# Side-chain swaps in a minibinder against a bacterial Immunity protein 35 domain-containing protein

The starting design is a helical minibinder of 94 residues that lies across helices, strands and loops of its target, a bacterial Immunity protein 35 domain-containing protein.

Target sequence: MSKAITLIEAKIKAYAYLKENPVLINRMELIIIDEYTIEFEYGWAFFYQTKKFIETGDIFDAIVVGALIVNKFTGNLFETGTARTAEEYIEEYVEECRSKF

Starting design: MKFLKPSDLNIQILILAVVEAFKEKDKDRLKEFFKVNGLDPDIEKAALSGLEAALEEGFDEDEVMDVMADRLSPVFSKKIIEEFRDEWYREVNQ

The predicted pose of the binder on its target:
Amino acid sequence: MSKAITLIEAKIKAYAYLKENPVLINRMELIIIDEYTIEFEYGWAFFYQTKKFIETGDIFDAIVVGALIVNKFTGNLFETGTARTAEEYIEEYVEECRSKF
Amino acid sequence: MKFLKPSDLNIQILILAVVEAFKEKDKDRLKEFFKVNGLDPDIEKAALSGLEAALEEGFDEDEVMDVMADRLSPVFSKKIIEEFRDEWYREVNQ
């Protein structure tokens, strides 16, 4: 099993992913909200939002996106859906990781 | 802005956008929000149809919450719907 990456390395990967994903019309600047980060057995779930919403508080400046999971052992990224809680998606992710073990 | 449950930031933002569009009576602003976000078409349809019904019928805040919870229940988990109810009450009781 590969050495686990650090939180700092995982966050760098997360930001790289966000910059390479041009799905958003405005290519808005995105910020990971560090105090919301969830660490779990296989890595981290990062939560992110537009800088504009953080600055303005106008809900229509926000985006609706899933959490961004970074696996600490593989470095793979997975963006969750938005129809479940993050805890529900993390549980599903953990079960899938354990079934592949 | 402070959210009650950071792990649910994504869904709380969706819910608050619907609430704000209802308060403004501005369905088109909610449509533009969904266009930018590229949400699941089933979620978009449920949210917009709930807002349209609420505006056409002249529902009060409690009726809107019930309609929205009903329209969103097929596309969201039960836990998410309960968090929607909690956030709605917070917004309307400010």
């Amino acid at each position: 099993m590969s050495k686990a990456i650090t939180l700092i390395e995982a966050k760098i990967k997360a930001y790289a992913y966000l910059k390479e994903n041009p799905v958003l019309i405005n290519r808005m600047e995105l910020i990971i909200i560090d105090e919301y980060t969830i660490e779990f057995e296989y890595g981290w779930a990062f939560f992110y939002q537009t800088k504009k919403f953080i600055e303005t508080g106008d809900i229509f400046d926000a985006i609706v996106v899933g959490a961004l999971i970074v696996n600490k052992f593989t470095g793979n990224l997975f963006e969750t859906g938005t129809a479940r809680t993050a805890e529900e998606y993390i549980e599903e992710y953990v079960e899938e990781c354990r079934s592949k073990f | 802005m402070k959210f009650l449950k950071p792990s649910d930031l994504n869904i709380q933002i969706l819910i608050l956008a619907v609430v704000e569009a209802f308060k403004e009576k501005d369905k088109d602003r909610l449509k533009e929000f969904f266009k930018v976000n590229g949400l699941d078409p089933d979620i978009e349809k449920a949210a917009l149809s709930g807002l349209e019904a609420a505006l056409e019928e002249g529902f009060d805040e409690d009726e809107v919450m019930d309609v929205m919870a009903d329209r969103l229940s097929p596309v969201f988990s039960k836990k998410i719907i309960e968090e929607f109810r909690d956030e709605w009450y917070r917004e309307v009781n400010q």

Binder helices 1 and 2 cover a hydrophobic patch around target Ile59, Phe60 and Val64. The binder's N-terminal loop rests on target Tyr36 and Phe53, and the stretch entering helix 5 follows target Ala83 to Glu88. All structures and changes in binding described here are predicted, not measured.

Each step modifies the reference, meaning the best design so far. Residues belong to the binder unless marked as the target's.

1. Ser7Thr/Val36Thr/Ile43Val alters three peripheral residues. Ser7 grazes target Ile38, Phe47, Ala86 and Glu87, Val36 grazes target Ile25 and Met28, and Ile43 just reaches target Thr82. Carrying these swaps, the binder is unchanged in predicted binding, and the reference stands. Thr7 rests on target Ala86 and Ala17 meets target Ile59, while Thr36 and Val43 have no lasting contact.

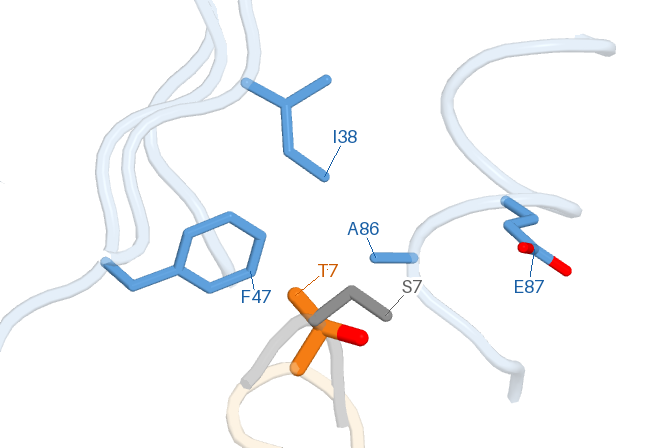
Ser7Thr, with the old side chain gray, the new one orange, and target Ile38, Phe47, Ala86 and Glu87 blue. Each close-up shows one of several predicted models, with close polar atoms joined by dashes; some don't hold up in repeat predictions, and the text doesn't count them.

2. Ser7Gln lengthens the same lightly engaged serine. The variant is expected to keep the affinity of the reference and is not retained. Gln7 hydrogen-bonds to the backbone of target Tyr36 and lies against target Tyr36, Ile38 and Phe47. These gains may be offset as Met1 leaves target Phe53 and Glu83 approaches the like-charged target Glu87.

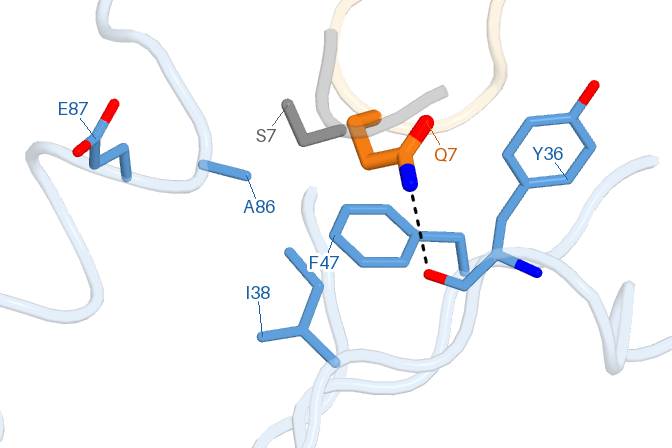
Ser7Gln among target Tyr36, Ile38, Phe47, Ala86 and Glu87.

3. Pro6Glu/Leu14Tyr/Ser77Val replaces a proline resting on target Tyr36, a leucine skimming target Val64, and a serine that pairs backbones with target Ala83, touches target Arg84 and hydrogen-bonds to target Glu88. The takeaway is that predicted binding deteriorates sharply, and the swaps are dropped. The variant cannot be placed reliably. Loss of the proline ring or serine hydroxyl, or crowding by tyrosine, could each contribute.

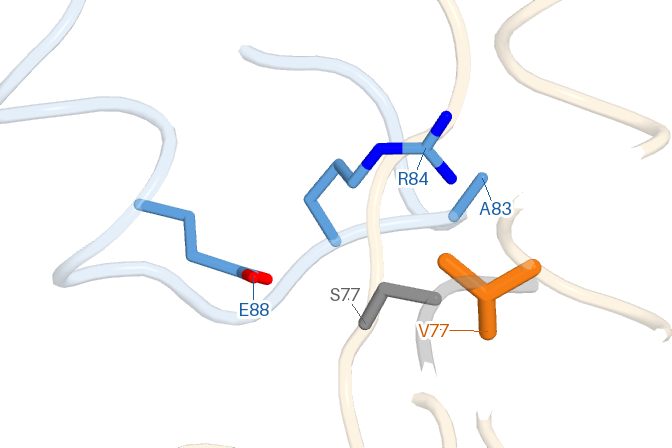
Ser77Val near target Ala83, Arg84 and Glu88, with the variant laid onto the earlier pose.

4. In Lys5Tyr/Asn10Glu/Lys79Arg, Lys5 has no stable partner, Asn10 lies against target Val65 and Thr82, and Lys79 touches target Thr85. Carrying these swaps, the binder is impaired in predicted binding, so the reference stays. No dependable pose emerges. Partly burying a charge at position 10 is a plausible cost, although that swap is not isolated.

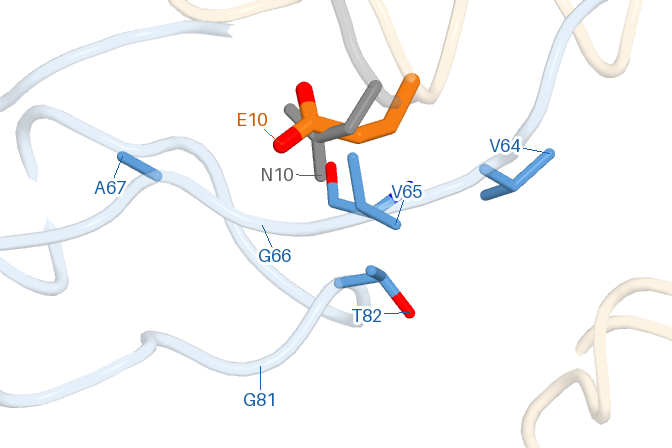
Asn10Glu with target Val64 to Ala67, Gly81 and Thr82.

5. Ile13Glu/Leu14Val/Leu39Ala changes the residues around target Val64, which Ile13 and Leu39 contact and Leu14 skims. Ile13 also touches target Ile59 and Ala62. The variant is predicted to match the reference in affinity and is set aside. Glu13 stays against target Ile59 and hydrogen-bonds to target Gln49, while Gly38 and Ala39 make backbone hydrogen bonds with target Val64. The polar contacts may compensate for lost hydrophobic packing.

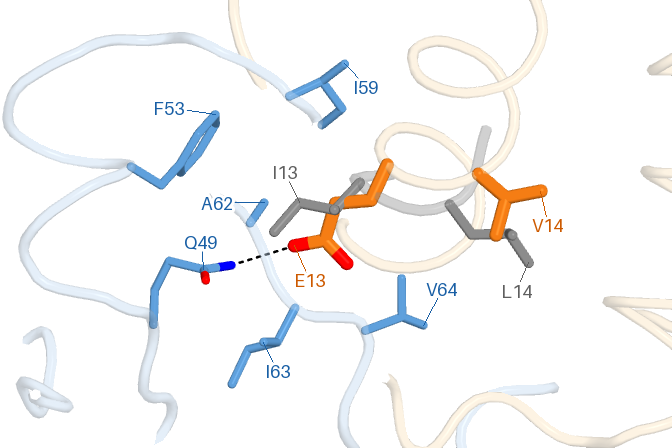
Ile13Glu and Leu14Val with target Gln49, Phe53, Ile59 and Ala62 to Val64.

6. Val75Tyr enlarges a helix 4 residue in marginal contact with target Ala83. Here the takeaway is that predicted binding improves, and the variant becomes the reference. Tyr75 remains just as marginal, although Ala17 now meets target Ile59. That contact also appears in steps 1 and 2 without benefit, so the contacts do not explain the gain.

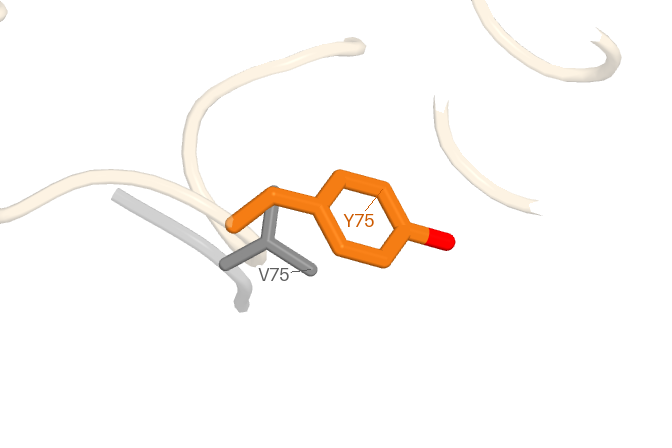
Val75Tyr, with no target residue close enough to be drawn.

7. Leu9Met replaces a helix 1 leucine that rests on target Tyr36 in the reference. With this swap, the binder is unchanged in modelled binding, and leucine is kept. Met9 lies on target Phe47 instead, apparently trading one aromatic partner for another, and Asn10 loses a hydrogen bond to the backbone of target Thr82.

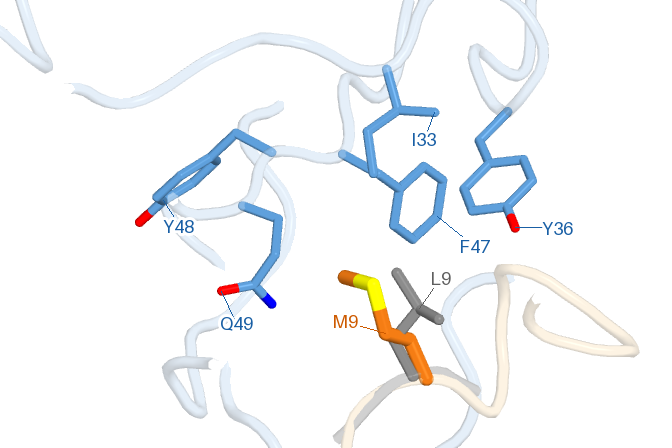
Leu9Met with target Ile33, Tyr36 and Phe47 to Gln49.

8. Ser77Phe puts a large ring in place of the loop serine that engages target Ala83, Arg84 and Glu88. The variant is predicted to lose affinity and is discarded. Phe77 touches target Glu88 but makes neither of the serine's hydrogen bonds, and Lys79 comes away from target Thr85 and Glu88. The site probably needs a small hydrogen-bond donor, which would also fit the result with valine in step 3.

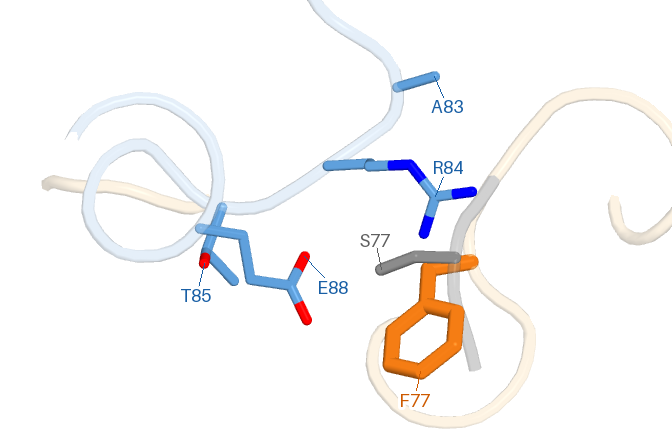
Ser77Phe with target Ala83, Arg84, Thr85 and Glu88.

9. Lys79Arg changes a helix 5 lysine lying against target Thr85 and Glu88. The upshot is that computed binding improves, and the swap is carried forward. Arg79 stays on target Glu88 and forms a salt bridge with target Glu91, probably helped by the longer reach of its guanidinium group. This suggests that the loss in step 4 comes from the accompanying swaps.

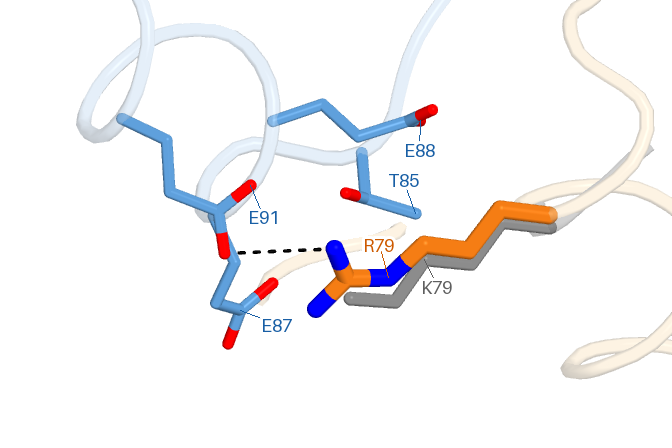
Lys79Arg with target Thr85, Glu87, Glu88 and Glu91.

10. Ser7Gln/Asn10Pro/Ile80Met alters three contacting residues. In the reference, Ser7 hydrogen-bonds to target Ala86 and Glu87, Asn10 bonds to the backbone of target Thr82, and Ile80 rests on target Arg84 and Thr85. Carrying all three swaps, the binder is improved in predicted binding and becomes the reference. Gln7 keeps the backbone bond to target Ala86, Pro10 sits on target Thr82 without a hydrogen bond, and Met80 extends to target Ala83. Leu4 gains a backbone hydrogen bond to target Tyr36 and Pro6 meets target Phe47, while Phe3 leaves target Phe53. A better-seated N-terminal loop may be responsible, but no single swap can be credited.

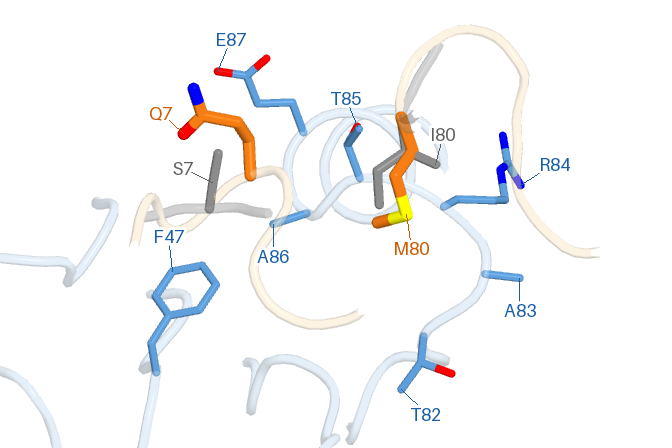
Ile80Met and Ser7Gln with target Phe47 and Thr82 to Glu87.

11. Leu9Met/Phe22Lys/Leu72Phe changes the leucine on target Tyr36 and Phe47, plus residues in helices 1 and 4 that have no lasting target contact. The variant is expected to gain affinity and is adopted as the reference. Met9 touches only target Phe47, and Lys22 and Phe72 remain off the interface. Because Leu9Met alone is neutral in step 7, an effect on the binder's own fold is possible, but the contacts offer no explanation.

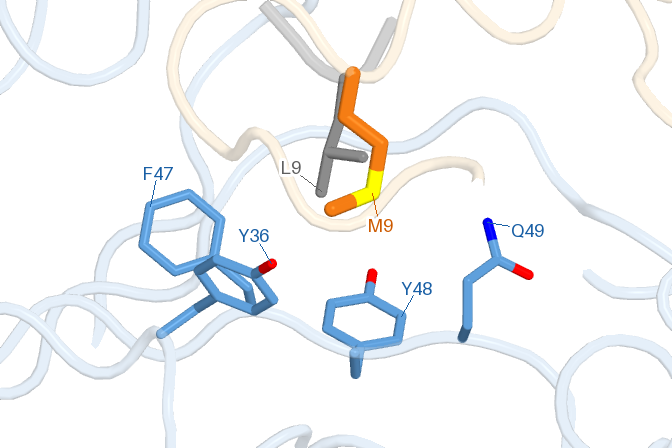
Leu9Met with target Tyr36, Phe47, Tyr48 and Gln49.

12. Arg29Lys shortens a helix 2 residue that forms a salt bridge with target Asp58 and lies on target Phe60. The takeaway is that predicted binding holds steady, and arginine stays. Lys29 keeps the ring contact but loses the salt bridge, which suggests that the bridge contributes little.

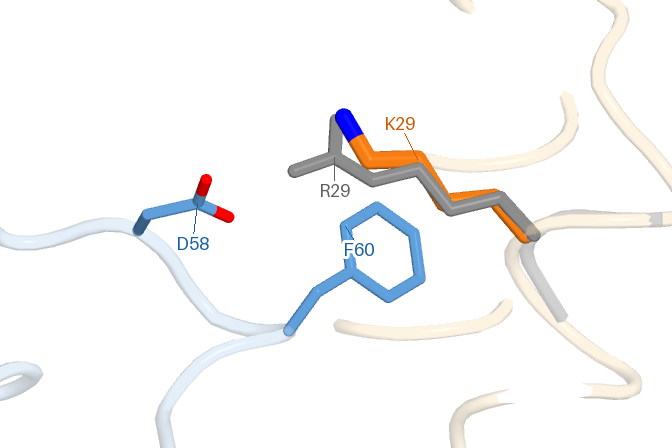
Arg29Lys with target Asp58 and Phe60.

13. Phe3Tyr adds a hydroxyl to a loop residue that touches target Phe53 in the current reference. With this swap, the binder is unchanged in computed binding, and the reference stands. Tyr3 only brushes target Tyr36, so the original ring contact seems dispensable.

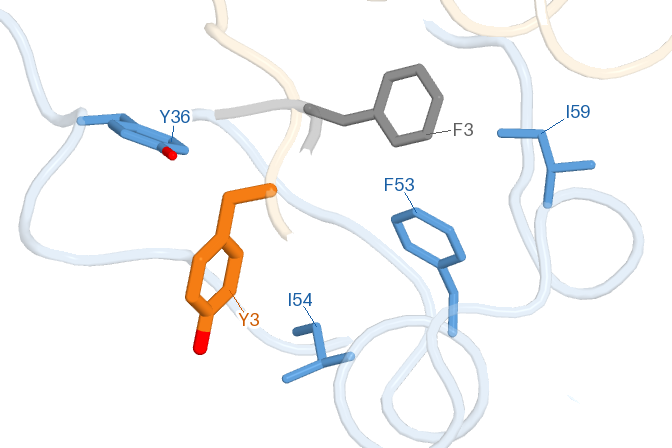
Phe3Tyr with target Tyr36, Phe53, Ile54 and Ile59.

14. Met1Ser shrinks the first residue, which now has no stable target partner. The variant is predicted to keep the affinity of the reference and is not retained. Ser1 merely grazes target Tyr36, Phe53 and Gly57, consistent with a loosely held chain end.

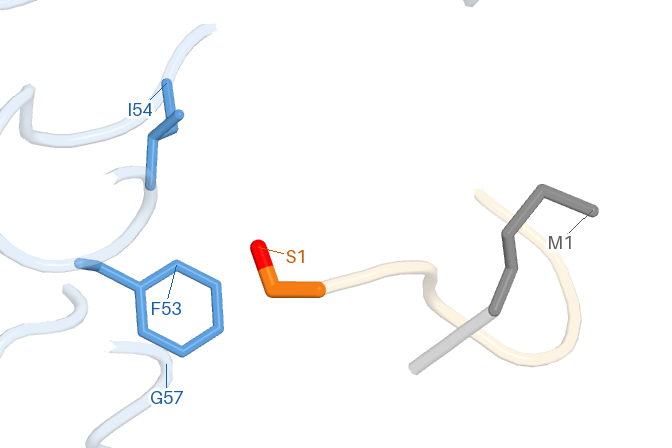
Met1Ser near target Phe53, Ile54 and Gly57, with the old binder laid onto the new pose.

15. In Lys2Arg/Tyr75Phe/Phe76Ile, Lys2 is unengaged, Tyr75 skims target Ala83, and Phe76 covers target Thr82 and Ala83. The upshot is that modelled binding deteriorates, and the swaps are dropped. Arg2 and Phe75 behave like their predecessors, whereas Ile76 scarcely reaches target Ala83. Losing the ring's broad surface at position 76 is the likeliest cause, although the missing Tyr75 hydroxyl may also matter.

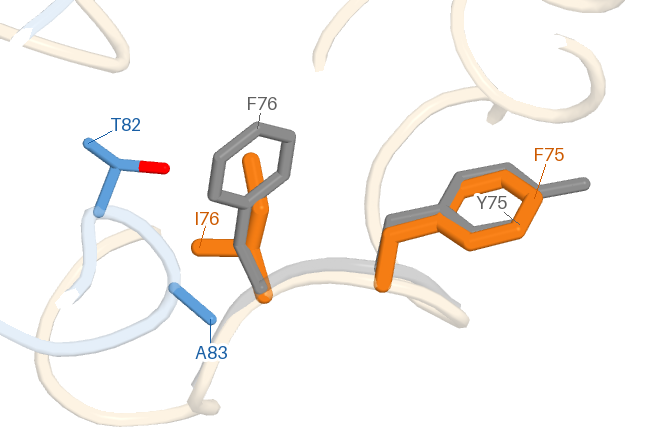
Phe76Ile and Tyr75Phe with target Thr82 and Ala83.

16. Leu16Val/Arg29Val/Leu30Lys replaces a leucine on target Ile59, the arginine on target Asp58 and Phe60, and a leucine at the edge of target Phe60. Carrying these swaps, the binder is severely impaired in predicted binding, and the reference is kept. The variant's placement is uncertain. Two shorter side chains may uncover the hydrophobic patch, and Lys30 may bring charge into nonpolar surroundings, but these effects cannot be separated.

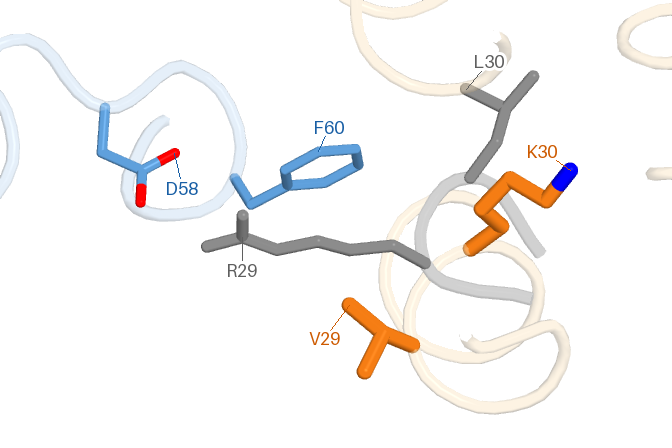
Arg29Val and Leu30Lys with target Asp58 and Phe60.

17. Lys2Ile makes an unengaged loop residue hydrophobic. The variant is expected to match the reference in affinity and is set aside. Ile2 finds no lasting partner either, which probably explains the neutral result.

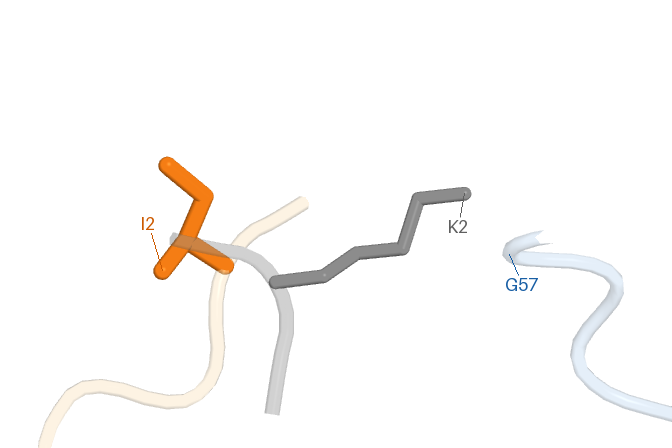
Lys2Ile with target Gly57.

18. Met1Ser/Val19Ile/Glu91Lys alters the N-terminus and helices 1 and 5, at positions without persistent target contact. The takeaway is that predicted binding holds steady, and the reference stands. None of the new residues engages the target, and Asn37 loses its packing against target Val64 at no evident cost.

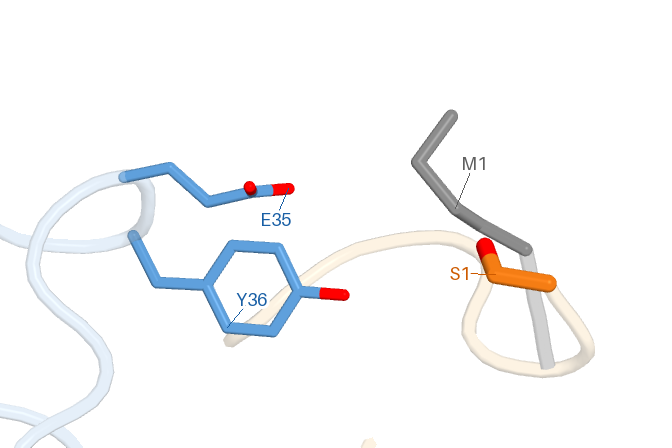
Met1Ser with target Glu35 and Tyr36.

The best design is the reference from step 11, which carries Ser7Gln/Leu9Met/Asn10Pro/Phe22Lys/Leu72Phe/Val75Tyr/Lys79Arg/Ile80Met. It is predicted to bind far better than the starting design, and its interface is modelled with confidence.

Final design: MKFLKPQDMPIQILILAVVEAKKEKDKDRLKEFFKVNGLDPDIEKAALSGLEAALEEGFDEDEVMDVMADRFSPYFSKRMIEEFRDEWYREVNQ

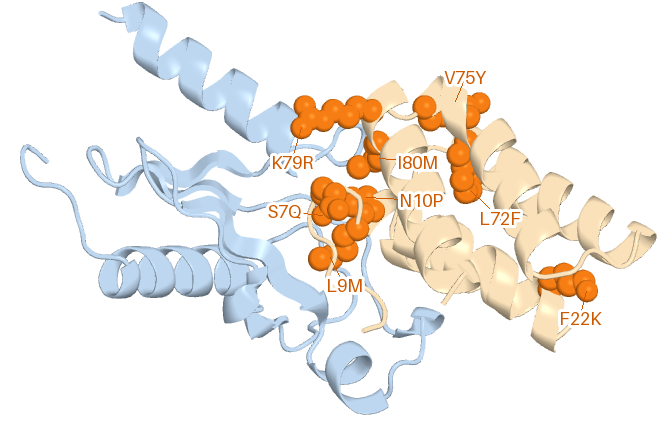
The final complex, with the target pale blue, the binder pale orange, and side chains that differ from the start as orange spheres.

The predictions favor a binder that covers target Ile59, Phe60 and Val64 with largely nonpolar surface. Ile13, Leu14, Leu16, Ala17, Phe33 and Leu39 supply it, joined by Glu20, Asn37 and a long side chain at position 29, either arginine or lysine. Along target Thr82 to Glu91, they favor an aromatic ring at position 76, a small hydrogen-bonding serine at 77, an arginine at 79 reaching the acidic helix, and a hydrophobic residue at 80. Pro6 and Met9 provide nonpolar cover for target Tyr36 and Phe47, and Pro10 does so for target Thr82. Tyrosine is preferred to valine at position 75 for reasons the contacts leave open, while the first three positions tolerate change.

The clearest thing to avoid is a bulky ring at position 77. On the weaker evidence of combined swaps, the predictions also disfavor charge at positions 6, 10 and 30, shortening of residues 16 and 29, and loss of the ring at 76.